Target, a STAS domain-containing protein from Corallococcus: MEPSSATVRTLTPTESELAGAGVPLLLADAQRAFSAGVTTLLLDLRRVSRLDARAADTLVRLARRAPGHVRLVLLSPAPSARFILQALRLKEIFEIHEDAAEVLRAAS

Starting design, a minibinder of 67 residues: SDEQEEMLKKLKDKAEKVKNPKLKKLVKKLAKNVEKLIEKGPEMDVEEWAMKILRIIAAAEEILEAQ

The two are predicted to dock like this:
Amino acid sequence: MEPSSATVRTLTPTESELAGAGVPLLLADAQRAFSAGVTTLLLDLRRVSRLDARAADTLVRLARRAPGHVRLVLLSPAPSARFILQALRLKEIFEIHEDAAEVLRAAS
Amino acid sequence: SDEQEEMLKKLKDKAEKVKNPKLKKLVKKLAKNVEKLIEKGPEMDVEEWAMKILRIIAAAEEILEAQ
Repeated sequence: MEPSSATVRTLTPTESELAGAGVPLLLADAQRAFSAGVTTLLLDLRRVSRLDARAADTLVRLARRAPGHVRLVLLSPAPSARFILQALRLKEIFEIHEDAAEVLRAAS
Repeated sequence: SDEQEEMLKKLKDKAEKVKNPKLKKLVKKLAKNVEKLIEKGPEMDVEEWAMKILRIIAAAEEILEAQ
């Protein structure tokens, strides 16, 4: 028997949505995805050059809203972001991948 | 971890740059609280731990901005 269908939602937040005035928009988009029953929420960070403490706070707030079964994925965070993700132990919450195809393969 | 120790060192270095003696003492206390949280980290829920660390970092940045 085939396992439950996997549903991936990809969000591409701007720096404002991670650490500025746009934070409520990002959190609302994430909540809508969770309410829609996605099994994976992927945050595309390829256009984000830095991830500071404010952005890290937003990621933690997002994670606290996620149902326990949902995979949380960060795509291609900048090298400087990997430091803060490690320092704050966020790699225990978020998977980090360089390519969205890797996320789908890991799910199988 | 090395990253957590570097984070703590950066906070301690920021504390040494504070000119006001009362605020300097406060930032040094904040750094001590981060040190304690790093020691407790393996026993804490990671989301709770990260939020507490981030609150301390925000408080320290606010103090630095005020001077």

The site was a mostly helical surface of the target, where nonpolar Ala53, Ala56, Val60, Ala63, Leu88 and Ile93 lay among charged Asp57, Arg64 and Arg89. The binder's third helix covered this patch, its first helix met target Phe83, Gln86 and Ala87, and the end of its second helix reached Arg89. Structures and outcomes alike were computed, not measured, with each edit judged by how a structure predictor scored the interface. Each candidate was made from the best design so far, called the template.

The first candidate carried Asp45→Gly, in the loop before helix 3, where the aspartate had no stable contact with the target. It was superior by the score and became the template. Glycine made no stable contact either, but binder Met7 settled against target Phe83 and Ala87, and binder Pro42 against Arg89. Binder Gly41 lost its hydrogen bond to Arg89, and Glu47 its contact with Ala63. A more flexible loop may have let the helices seat differently.

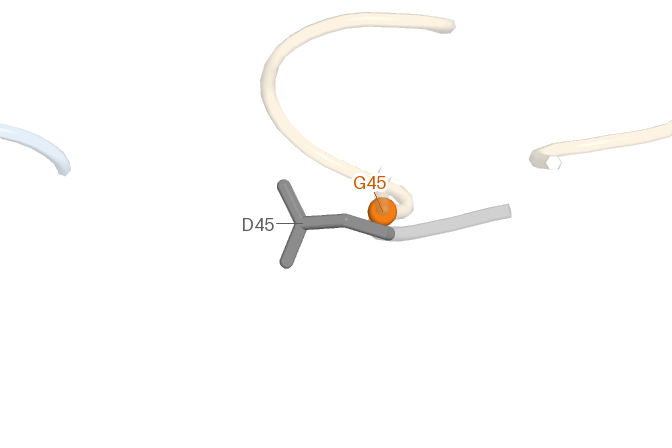
Asp45→Gly, with no target residue near enough to draw; close-ups show old side chains in gray, new ones in orange and target residues in blue. Only one of the repeated predictions is pictured each time, with dashes for its possible hydrogen bonds; the text counts only contacts that most of the models share.

Pro42→His, Ala50→Tyr and Ile57→Glu came together. Pro42 had rested on target Arg89, while in helix 3 Ala50 had grazed Val60, Leu88 and Leu90, and Ile57 had met Ala53. By the score this candidate was far inferior. No reliable pose emerged, so its contacts could not be read. Tyrosine may have been too large for the space, or glutamate too polar, but the edits were not separated.

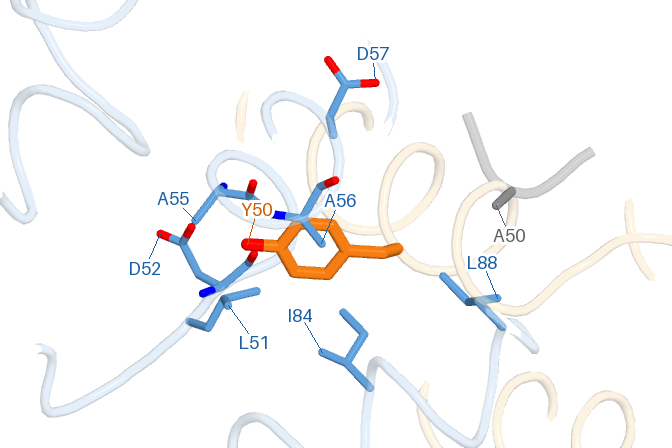
Ala50→Tyr laid onto the earlier pose, with target residues including Ala56, Asp57, Ile84 and Leu88.

The next candidate combined Met51→Tyr, Ile53→Glu and Leu54→Met in helix 3. Met51 had touched target Val60 and Arg64, Ile53 had touched Leu88, and Leu54 had sat among Ala53, Ala56, Asp57, Ile84 and Leu88. It too scored as far inferior, and the binder could not be placed with confidence. A charge beside target Leu88 was a plausible cause, though either other edit could have contributed.

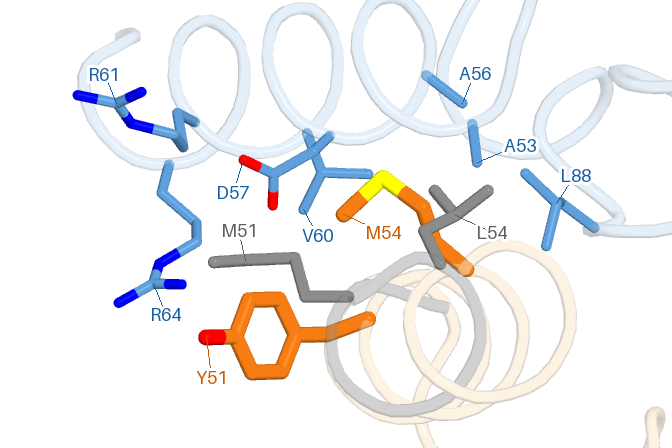
Leu54→Met and Met51→Tyr, with target Ala53, Ala56, Asp57, Val60, Arg61, Arg64 and Leu88.

Leu26→Lys in helix 2 was tried with Val46→Pro and Glu47→Phe at the start of helix 3. Leu26 had no lasting target contact, Val46 had leaned on target Arg89, and Glu47 had lain against Val60, Arg64 and Ile93. The score rated the candidate superior, and all three edits were kept. Lys26 stayed off the interface, Pro46 met target Glu92 and Ile93, and Phe47 added Ala63 to the glutamate's contacts. The backbones of binder Gly41 and Met44 hydrogen-bonded to Arg89, and binder Trp49 replaced Gln4 in bonding to the Ala87 backbone. Proline suits a helix's first turn and phenylalanine a nonpolar patch, so either may have helped.

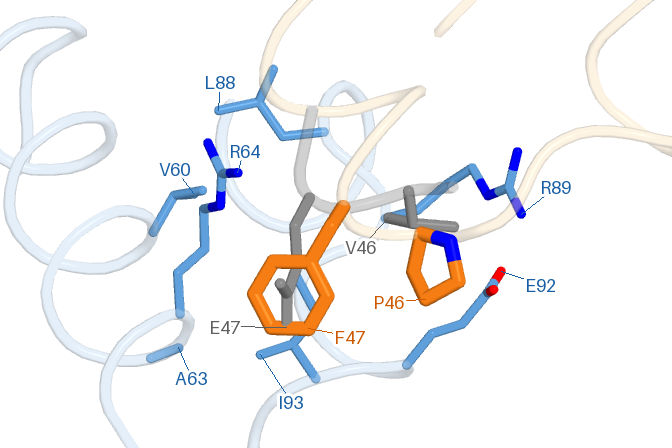
Glu47→Phe and Val46→Pro, with target residues including Val60, Ala63, Arg64, Glu92 and Ile93.

Pro46→Ala, Phe47→Tyr and Leu54→Gln followed, changing both new residues over target Ile93 and the leucine lying between Ala53, Ala56, Asp57 and Leu88. The result was far inferior by the score, with no dependable pose. A polar amide in the leucine's place may have been costly, although its effect could not be told apart from the others.

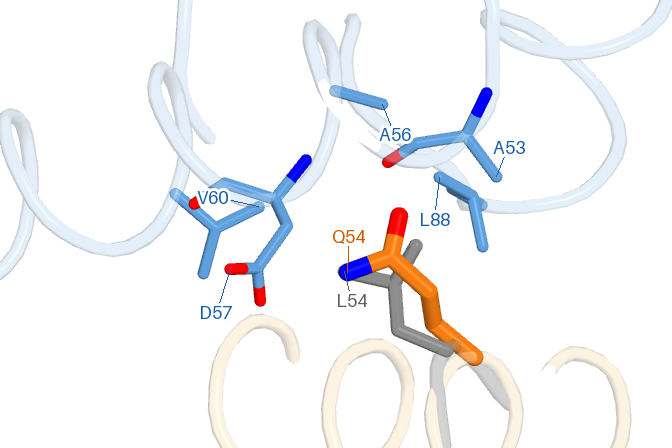
Leu54→Gln laid onto the earlier pose, with target Ala53, Ala56, Asp57, Val60 and Leu88.

Met51→Phe was tested alone, where methionine had rested on target Val60. The candidate was about level by the score, and the template stayed. The ring kept Val60 and reached Arg61 and Arg64, but other contacts lapsed, including the bond from binder Met44 to Arg89. The gains and losses may have cancelled.

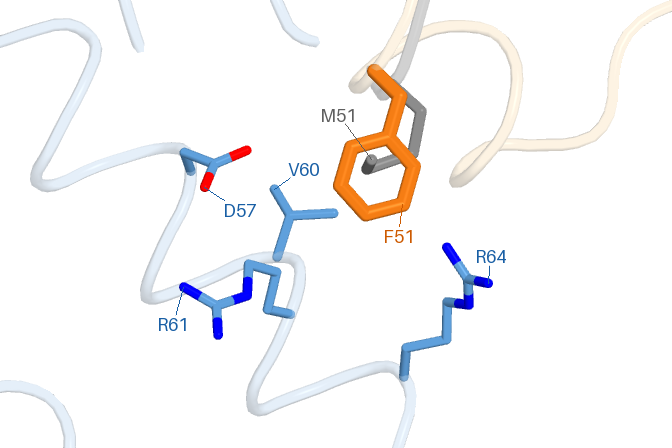
Met51→Phe, with target Asp57, Val60, Arg61 and Arg64.

Another candidate joined Met7→Gln in helix 1 with Phe47→Met and Ile57→Leu. Met7 had only brushed target Phe83 and Ala87, and Ile57 had brushed Ala53 and Leu88, whereas Phe47 had covered Val60, Ala63, Arg64 and Ile93. It proved inferior by the score. Gln7 made no stable contact, Leu57 remained marginal, and neither Met47 nor Met51 of the binder held target Val60. Thinner cover of that valine was one possible reason, but no single edit could be blamed.

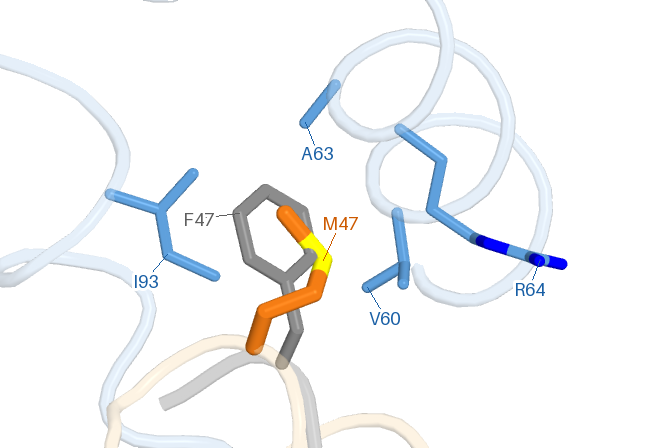
Phe47→Met, with target Val60, Ala63, Arg64 and Ile93.

Pro46→Phe replaced the residue lying against target Glu92 and Ile93. The score placed this candidate as far inferior. Phenylalanine kept Ile93 but left Glu92 for Arg89 and Leu90, and farther along the helix binder Glu61 bonded to the backbone of target Ala53. That distant change suggested that the bulky ring had shifted helix 3.

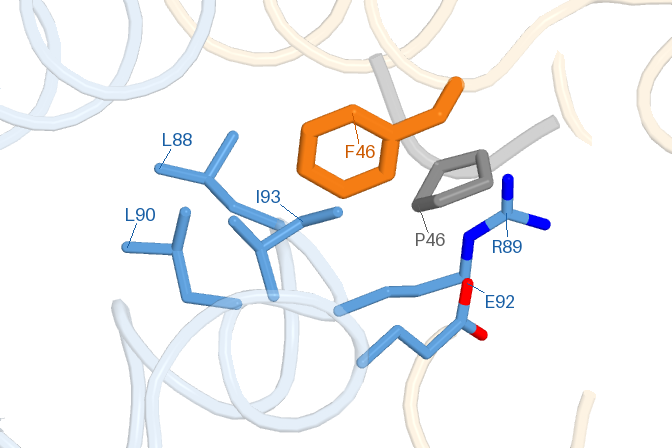
Pro46→Phe, with target Leu88, Arg89, Leu90, Glu92 and Ile93.

The same proline, beside target Glu92 and Ile93, then received the edit Pro46→Gln. This was inferior by the score. Glutamine preserved both contacts and added a hydrogen bond to the Glu92 backbone, so the contacts did not explain the decline. Proline's value may have lain in its rigid backbone at the start of the helix.

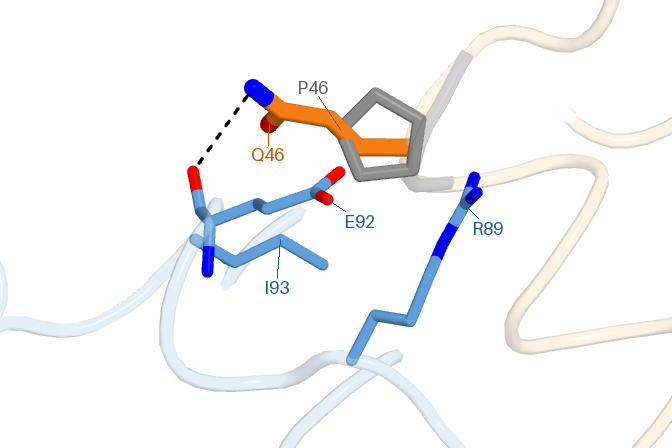
Pro46→Gln, with target Arg89, Glu92 and Ile93.

Leu54→Glu changed only the leucine nestled among target Ala53, Ala56, Asp57 and Leu88. The candidate came out far inferior by the score and gave no trustworthy pose. A carboxylate there would probably have been partly buried and repelled by Asp57. Both earlier candidates lacking this leucine had fared similarly, but only this one isolated the position.

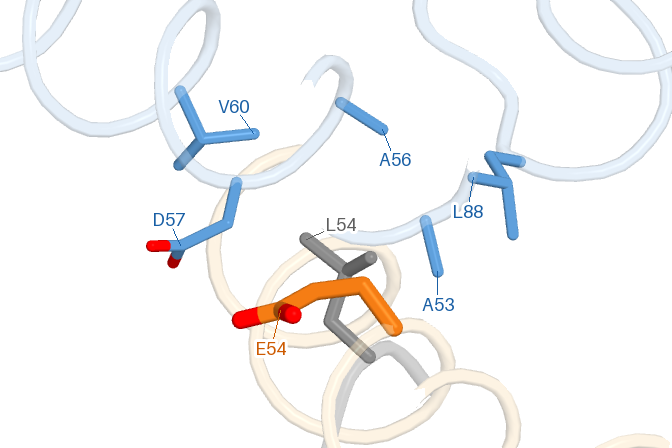
Leu54→Glu, with target Ala53, Ala56, Asp57, Val60 and Leu88.

In helix 1, Met7→Tyr altered a residue in light contact with target Phe83 and Ala87. By the score it was inferior to the template. Tyrosine found no steady partner, binder Glu6 lost Phe83, and binder Met44 lost its bond to Arg89. As glutamine had also failed to make contact here, a flexible nonpolar chain seemed to fit this edge better.

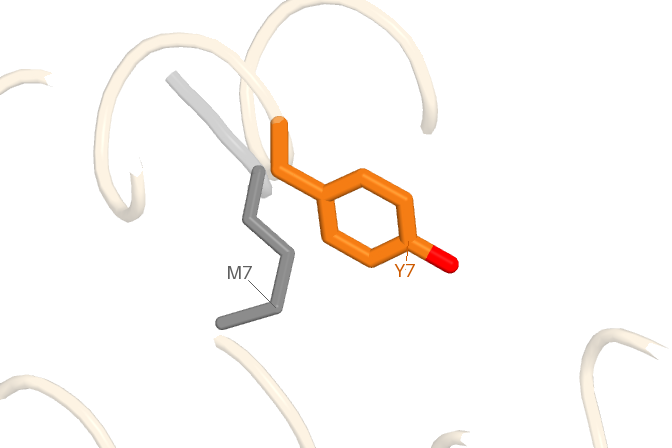
Met7→Tyr, with the old binder laid onto the new pose and no target residue near enough to draw.

Met51→Glu returned to the methionine over target Val60. This candidate was superior by the score and took over as the template. Glutamate still lay against Val60 and also formed a salt bridge with target Arg64. Phenylalanine had reached that arginine without benefit, which pointed to the complementary charge as the likely gain.

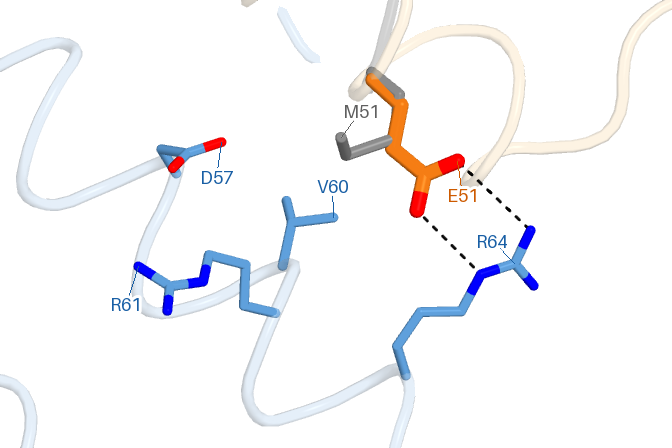
Met51→Glu, with target Asp57, Val60, Arg61 and Arg64.

Farther along helix 3, Ala58→Met replaced an alanine that had no persistent contact with the target. The score found it superior, and the edit was carried forward. Methionine reached target Ala53 and Asp57, next to where binder Leu54 sat. The longer side chain probably extended the packed surface without disturbing the rest.

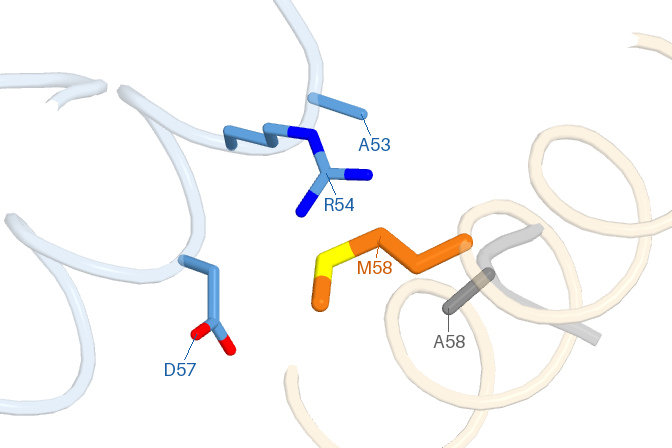
Ala58→Met, with target Ala53, Arg54 and Asp57.

Gly41→Ser was made at the end of helix 2, where the glycine backbone had hydrogen-bonded to target Arg89. The score was essentially unchanged, and glycine was retained. Serine kept the backbone bond and added another to Arg89, while binder Ile53 slipped off Leu88. An extra hydrogen bond in competition with water may have been worth little.

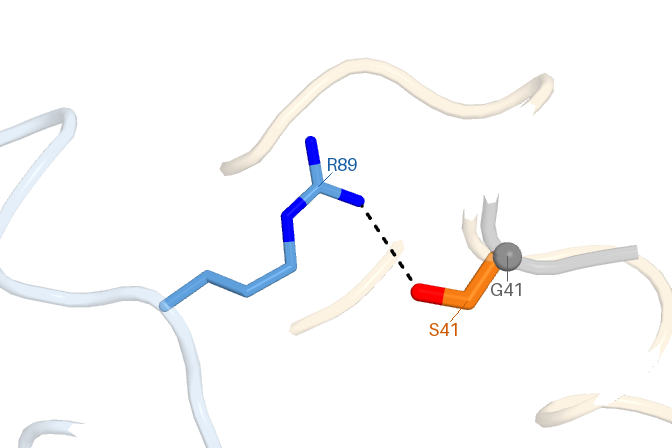
Gly41→Ser, with target Arg89.

Gln4→Met changed a helix 1 residue that had lain against target Ala87. The candidate scored as inferior. Methionine only skimmed Ala87, and the contacts from binder Glu6 to Phe83 and Met44 to Arg89 disappeared. Helix 3 gained contacts with target Val60, Ala87 and Leu88, but these apparently did not offset the loosening elsewhere.

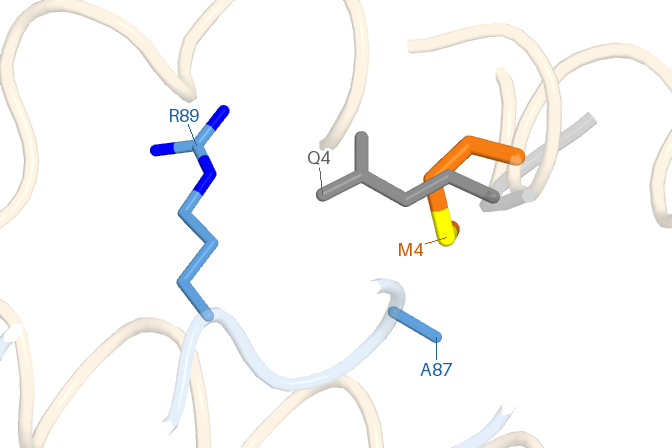
Gln4→Met, with target Ala87 and Arg89.

Pro46→Phe was tried on the template that now held Glu51 and Met58, with proline still against target Glu92 and Ile93. Once more it was far inferior by the score. The ring again met Arg89, Leu90 and Ile93, and this time binder Glu3 lost Phe83 and Ala87, while Gln4 also lost Ala87. The large side chain seemed to tip helix 1 away from the target.

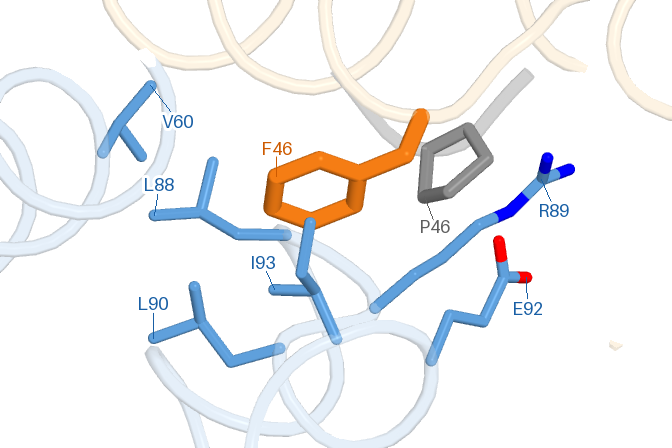
Pro46→Phe, with target Val60, Leu88, Arg89, Leu90, Glu92 and Ile93.

The best design was the template reached with Ala58→Met, which also carried Leu26→Lys, Asp45→Gly, Val46→Pro, Glu47→Phe and Met51→Glu. It was far superior to the start by the score, and its interface was predicted with confidence.

Final sequence: SDEQEEMLKKLKDKAEKVKNPKLKKKVKKLAKNVEKLIEKGPEMGPFEWAEKILRIIMAAEEILEAQ

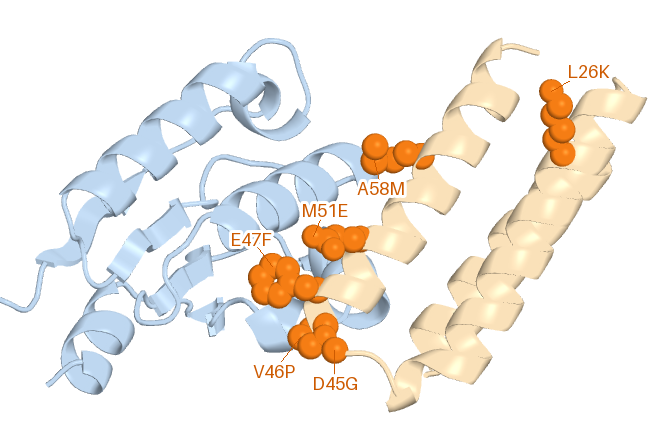
The whole final complex, with the target pale blue, the binder pale orange and side chains that differ from the start as orange spheres.

The predictions favored a binder whose third helix presented a largely nonpolar face: Phe47 over target Val60, Ala63 and Ile93, Trp49 and Ile53 against Leu88, Leu54 between Ala53, Ala56 and Leu88, and Met58 reaching Ala53 and Asp57. Of these, only positions 54 and 58 were tested singly. They also favored an acid at binder position 51 to pair with target Arg64, and glycine at 45 followed by proline at 46. Around that core, the backbones of binder Gly41 and Met44 held target Arg89, while Glu3, Gln4, Glu6 and Met7 covered the edge at Phe83 and Ala87, with Gln4 and Met7 preferred to their tested replacements.

The predictions weighed most clearly against a bulky ring at binder position 46 and a negative charge at 54. Acids at 53 or 57 and tyrosine at 50 were suspect, though seen only alongside other edits. Added contacts alone did not ensure better predicted binding, and the favorable single edits at the interface were those that matched a target charge or extended the packing while leaving existing contacts intact.